A minibinder against a YkgJ family cysteine cluster protein

We start from an 88-residue minibinder that the modelling cannot place on its target with any confidence. That target is a YkgJ family cysteine cluster protein from Phycisphaerae, or possibly one domain of it.

The starting design: QSIVEDYEEDIKNSKLDILSAKITEKEHYVEVTLIYKNKKGEIKKIEAAISKNGIYGYIVFLDKNNLATKMYQVYSIKSLLKLLEKLQ

The target: MLHLTEDQSRQFAEQVLAAAGRPEVLAAVGEIYTRVQAEIDARQPVCQISGRCCRFESFGHRLFVTTAEMAAFRRQLPVPAPAAIRWDGTGCPYQIAGRCGVHGIRPFGCRIFFCDATSTAWQQAQYEQFHAEIRSLHGRFEIPYFYVEWREAIRAVGV

Predicted complex (target, then binder):
Amino acid sequence: MLHLTEDQSRQFAEQVLAAAGRPEVLAAVGEIYTRVQAEIDARQPVCQISGRCCRFESFGHRLFVTTAEMAAFRRQLPVPAPAAIRWDGTGCPYQIAGRCGVHGIRPFGCRIFFCDATSTAWQQAQYEQFHAEIRSLHGRFEIPYFYVEWREAIRAVGV
Amino acid sequence: QSIVEDYEEDIKNSKLDILSAKITEKEHYVEVTLIYKNKKGEIKKIEAAISKNGIYGYIVFLDKNNLATKMYQVYSIKSLLKLLEKLQ
């Protein structure tokens, strides 16, 4: 089930907000994302800038985010945020005019997603490696681990 | 010959011990929920969405609280079923 219960949503949001107040969490997530980008730069997968990662209904894919990543995202979100002022409930609320309005602070799933079928095995291997590192980060910082669909995470946290 | 019937046939022909299958056609993709018993006797639940044009798709494993635990990218029902057979 992709939807959180009310209690799950509240627990997730509470943990995200608590972790967002800890600058060491942002630093640790950022270090992982820097290494993710280095692997992408070395591999040069096709379709790196397509805007398709945000069009969930058109392509049938979903993106997932963890507690620590959502905390890092929330902490970095500009004030005022790039608002999905006219979000119609489809796709990502931060995709504005076909472009990602939060590109520089995207969670891991948005960073490693490519529409290049020839990169599928590489992409899955990178995903498994870096997701394991992100999960370990939760244990290291004593952050309760959640793995939540992106739009459910946005709704739960209120961003 | 609906796409749902094609998916049902592929699931039926798999090597998995299928306990439940729900297939829902959407405009651009097909949603699949499977509950199956793996070779260790454990009940596994997955949710998937696979684009009709074969360019996107995912499968996610769910724990008994229906929380996601692991995601894979898959691009067809056949590759989804092969992945599950490999992992069991």

Every structure and every shift in binding here is predicted, and none is measured. Each round changes the best design so far and is compared with it. Changed residues belong to the binder, and the partners they touch belong to the target.

Round 1. We begin with A68I, at a loop alanine with no reliable contacts to describe. The result is a large predicted gain, and we keep it. The binder now takes a defined position, with I68 against the target's F64 and Y147. The larger hydrocarbon side chain probably gives it an anchor on this aromatic patch.

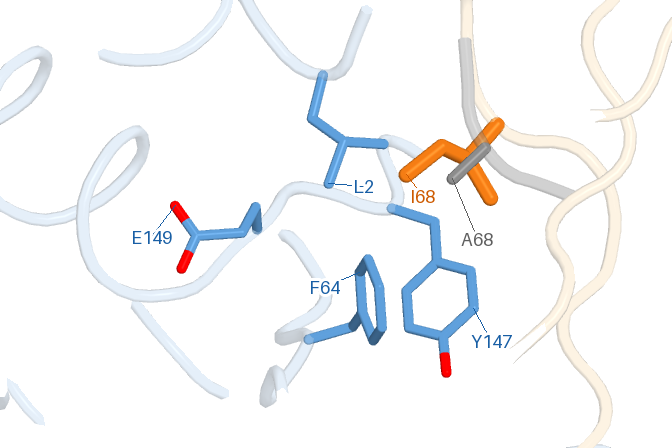
A68I, with the old side chain in gray, the new one in orange, and target residues L2, F64, Y147 and E149 in blue. Throughout, dashed lines are the polar contacts of just the one model drawn; some don't hold up in repeat predictions, and the text doesn't count them.

Round 2. Next door, L67P replaces a loop leucine that rests against Q8. Predicted affinity is much lower, so leucine stays. The binder again has no dependable placement. Proline restricts the backbone, and may distort the loop that presents I68.

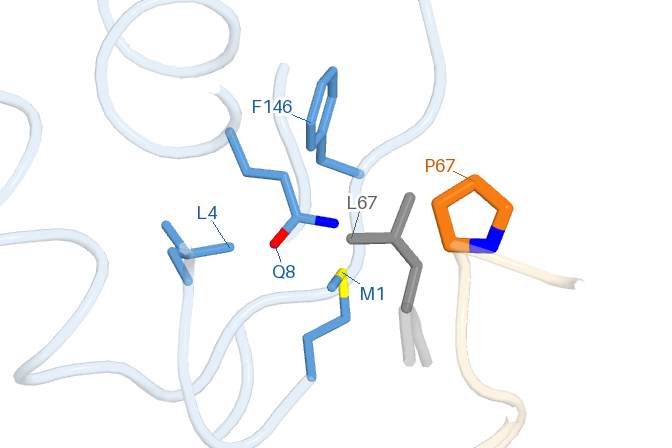
L67P, with target residues M1, L4, Q8 and F146.

Round 3. On strand 5, Q73F replaces a glutamine that hydrogen-bonds to Q123 and has a backbone hydrogen bond with Q124. This is predicted to be advantageous, and carries forward. F73 keeps the backbone bond and lies against Q123, Q124 and Y127. Elsewhere, binder Y58 gains contact with H61, and binder L67 with F146. Nonpolar bulk seems to suit this target helix better than the glutamine's hydrogen bond.

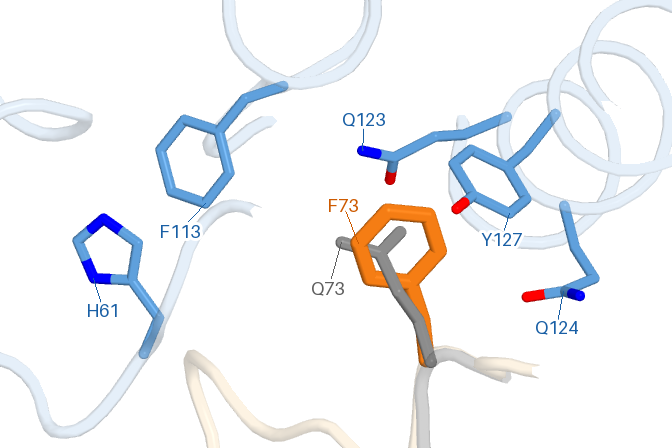
Q73F, with target residues including Q123, Q124 and Y127.

Round 4. Now Y56F, M71K and F73N come together. Loop residue Y56 hydrogen-bonds to R52 and touches F59, H61, F113 and C115. On strand 5, M71 meets F64, Y127 and Y147, while F73 covers Q123, Q124 and Y127. We get a predicted loss and keep none of them. F56 still touches R52 but loses the bond, K71 brings charge among the same aromatic rings, and N73 only hydrogen-bonds to Q124. Binder Y58 also leaves H61. Any of these could contribute.

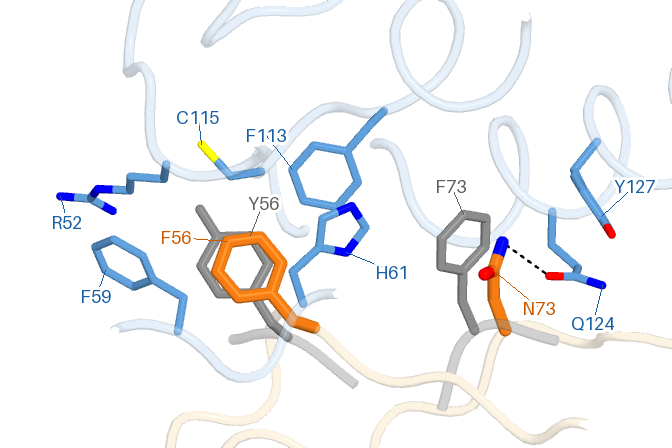
Y56F and F73N, with target residues including R52, F59, Q124 and Y127.

Round 5. I55K changes a loop residue with no steady partner, and Y58S a strand 4 tyrosine lying against H61, R62 and F64. Predicted affinity is higher, and both are kept. K55 only grazes F113, while S58 makes backbone and side-chain hydrogen bonds with R62. On the binder, A49 now meets R62 and S51 bonds to the backbone of F59, though Y56 leaves C115. The polar pairing with R62 is a plausible cause, but neither change is tested alone.

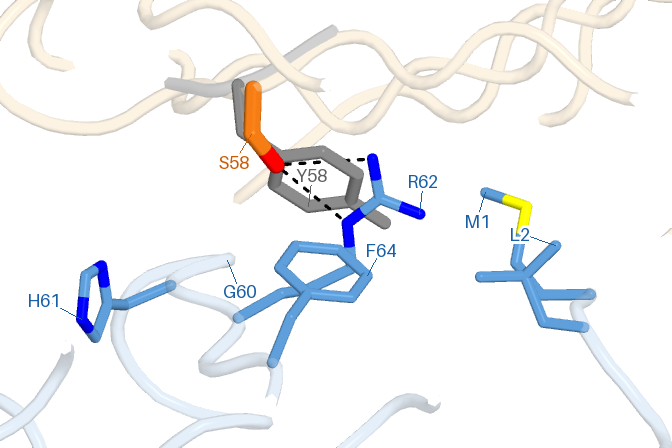
Y58S, with target residues including H61, R62 and F64.

Round 6. We combine I68P and F73E. At this point I68 touches L2, F64 and Y147, and F73 touches F113, Q123 and Y127. The pair is predicted to be very damaging and is dropped. P68 loses L2, and E73 trades the ring's contacts for a hydrogen bond to Q123, keeping the backbone bond with Q124. Binder S51 and Y75 lose hydrogen bonds, and K55 nears the target's positive R52. A constrained loop and lost nonpolar contact may both matter.

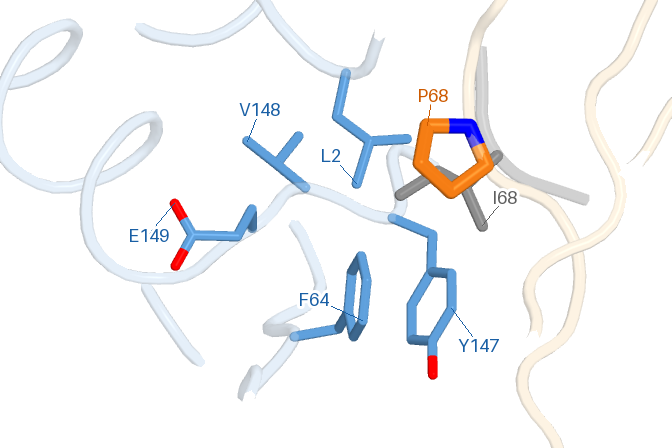
I68P, with target residues including L2, F64 and Y147.

Round 7. I68F replaces that same isoleucine, alongside Y72Q at a strand 5 tyrosine that just brushes Q124 and E128. The predicted loss is large, and neither is kept. F68 touches H131 and Y147, giving up L2 and F64, while Q72 settles against Q124. Binder Y56 regains C115, but S51 loses its bond to F59. The ring may fit poorly where isoleucine sits, although Y72Q could share the blame.

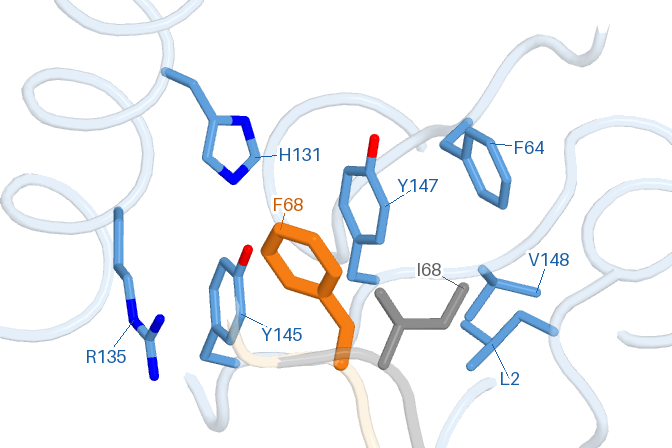
I68F, with target residues including F64, H131 and Y147.

Round 8. N53D and Y75R both fall in loops. N53 lightly touches F59, and Y75 rests on T120 and hydrogen-bonds to Q123. The pair is predicted to be tolerated, with no real gain, so the best design so far stands. D53 skims R52, and R75 meets A117 and bonds to T120. Binder E47 gains a bond to the backbone of L2, but S51 loses its bond and K55 approaches the like-charged R52. These effects may cancel.

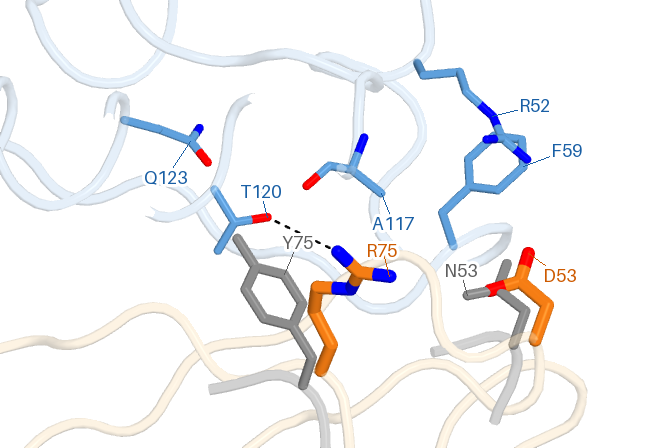
Y75R and N53D, with target residues R52, F59, A117, T120 and Q123.

Round 9. S51M replaces the strand 3 serine bonded to the backbone of F59, and Y72L the tyrosine at the fringe of Q124 and E128. Predicted affinity is lower, and we discard both. M51 leans on F59, and L72 on Q124 and E128. Perhaps the added contact cannot repay the loss of the serine's hydrogen bond, though the changes are not separated.

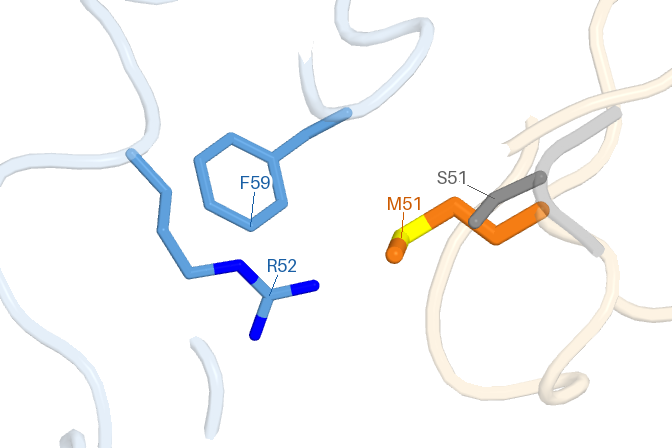
S51M, with target residues R52 and F59.

Round 10. I59D changes a strand 4 isoleucine in marginal contact with R62, and F73L the ring against F113, Q123 and Y127. A large predicted loss follows, and both are dropped. D59 still hardly reaches R62, and L73 touches only Q123 and Q124. Binder S51, Y56 and L62 lose their links to F59, H61 and L2, respectively. Aspartate is a poor strand former and might unsettle the sheet, but this round cannot assign the cause.

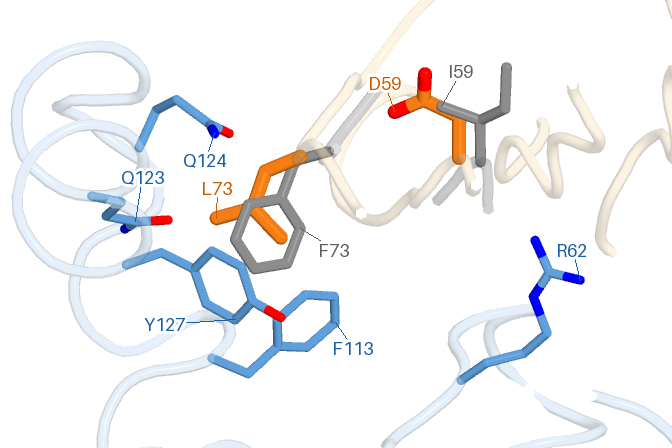
F73L and I59D, with target residues R62, F113, Q123, Q124 and Y127.

Round 11. Here we try E47D, S58D and Y75R. E47, on strand 3, touches L2, S58 hydrogen-bonds to R62, and Y75 contacts T120 and Q123. The set is predicted to be advantageous and carries forward. D47 and D58 both form salt bridges with R62, while touching L2 and F64, respectively. R75 bonds to T120 and the backbone of T118, and binder M71 and Y72 gain contacts with Q124. Acids around the positive R62 are a likely reason, though no single change can take the credit.

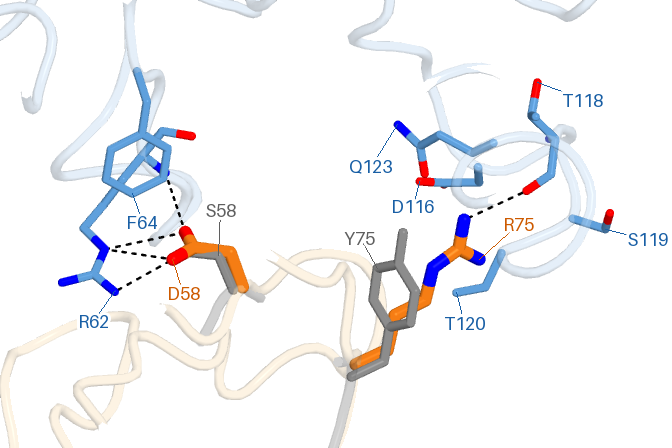
Y75R and S58D, with target residues including R62, F64, T118 and T120.

Round 12. F73L now comes alone, replacing a ring that touches Q123, Q124 and Y127. Predicted affinity is about the same, and phenylalanine stays. L73 keeps Q123 and the backbone bond with Q124, while binder M71 and Y72 lose their Q124 contacts. An aromatic ring therefore seems dispensable here. That points toward I59D in round 10, although the surrounding design differs.

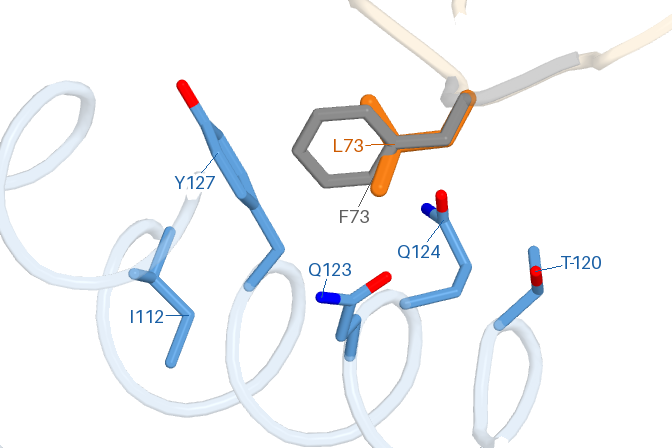
F73L, with target residues including Q123, Q124 and Y127.

Round 13. On strand 4, V60L lengthens a valine that sits against L2 and F64. This is predicted to be damaging, so valine remains. L60 keeps F64 but exchanges L2 for R62, and binder M71 loses Y147. The longer side chain probably crowds a closely fitted patch.

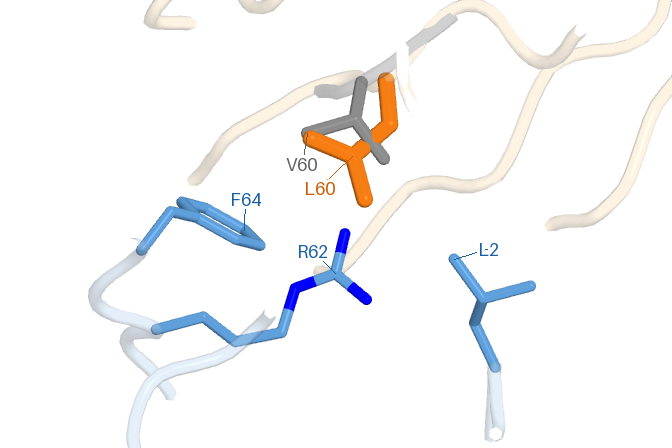
V60L, with target residues L2, R62 and F64.

Round 14. We try S51I, V60W and M71L together. S51 bonds to the backbone of F59, V60 touches L2 and F64, and M71 lies against F64, Y127 and Y147. Predicted affinity is far lower, and none is kept. The binder shifts: I51 meets R52 and F59, W60 meets R62 and F64, and L71 loses F64 and Y147. Binder Y29 gains F59, A49 moves from R62 to G60, and D47 loses L2 and its backbone bond with R62. Excess bulk at position 60 would fit round 13, but the other changes may also contribute.

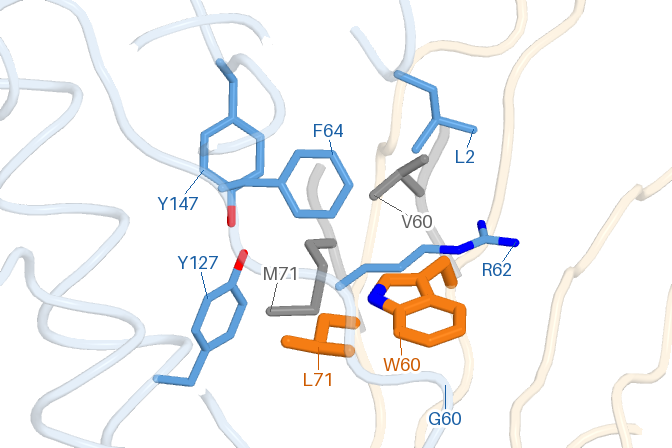
M71L and V60W, with target residues including R62, F64, Y127 and Y147.

Round 15. H28N changes a loop histidine touching the target's S58, and N65H a loop asparagine with a backbone hydrogen bond to Q8. Together they are predicted to be tolerated, with no clear benefit, and are not adopted. N28 keeps S58 and adds a bond to the backbone of E57, so the contacts alone do not explain the lack of gain. H65 retains the backbone bond, which presumably depends little on the side chain.

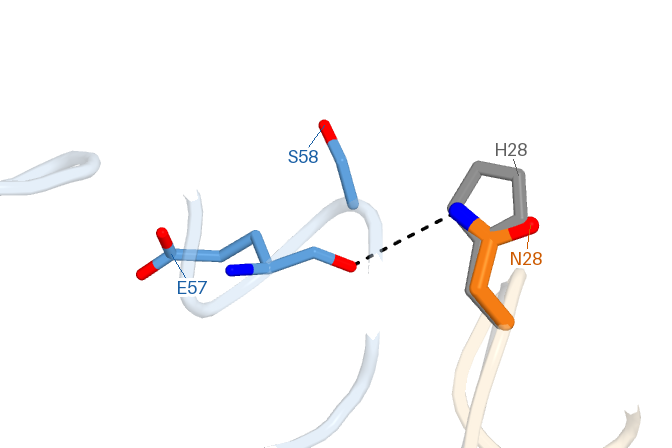
H28N, with target residues E57 and S58.

The best design overall comes from round 11 and differs from the start by E47D, I55K, Y58D, A68I, Q73F and Y75R. Its interface is confidently modelled, and its predicted affinity is far higher than the starting design's.

The final design: QSIVEDYEEDIKNSKLDILSAKITEKEHYVEVTLIYKNKKGEIKKIDAAISKNGKYGDIVFLDKNNLITKMYFVRSIKSLLKLLEKLQ

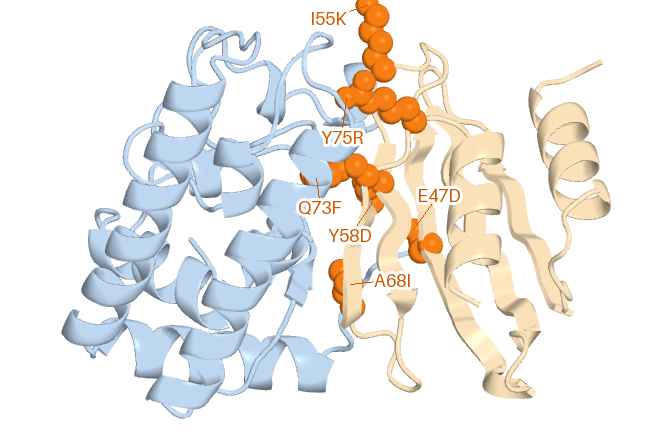
The final complex, with the target in pale blue, the binder in pale orange, and side chains that differ from the start as orange spheres.

So what does this target want? The predictions favor well-fitted nonpolar side chains on the patch formed by its L2, F64 and Y147: isoleucine at binder position 68, valine at 60 and, less directly shown, methionine at 71. They also favor a nonpolar residue at 73 against the helix carrying Q123 and Q124, where phenylalanine and leucine do about equally well.

The polar preferences rest on combined changes and are less certain. The predictions favor aspartates at binder positions 47 and 58 around the target's R62, serine at 51 for the backbone of F59, and possibly arginine at 75 near T120. They disfavor proline at binder position 67 and extra bulk at 60. More tentatively, they argue against proline or phenylalanine at 68, charge at 59 or 71, and polar side chains at 73.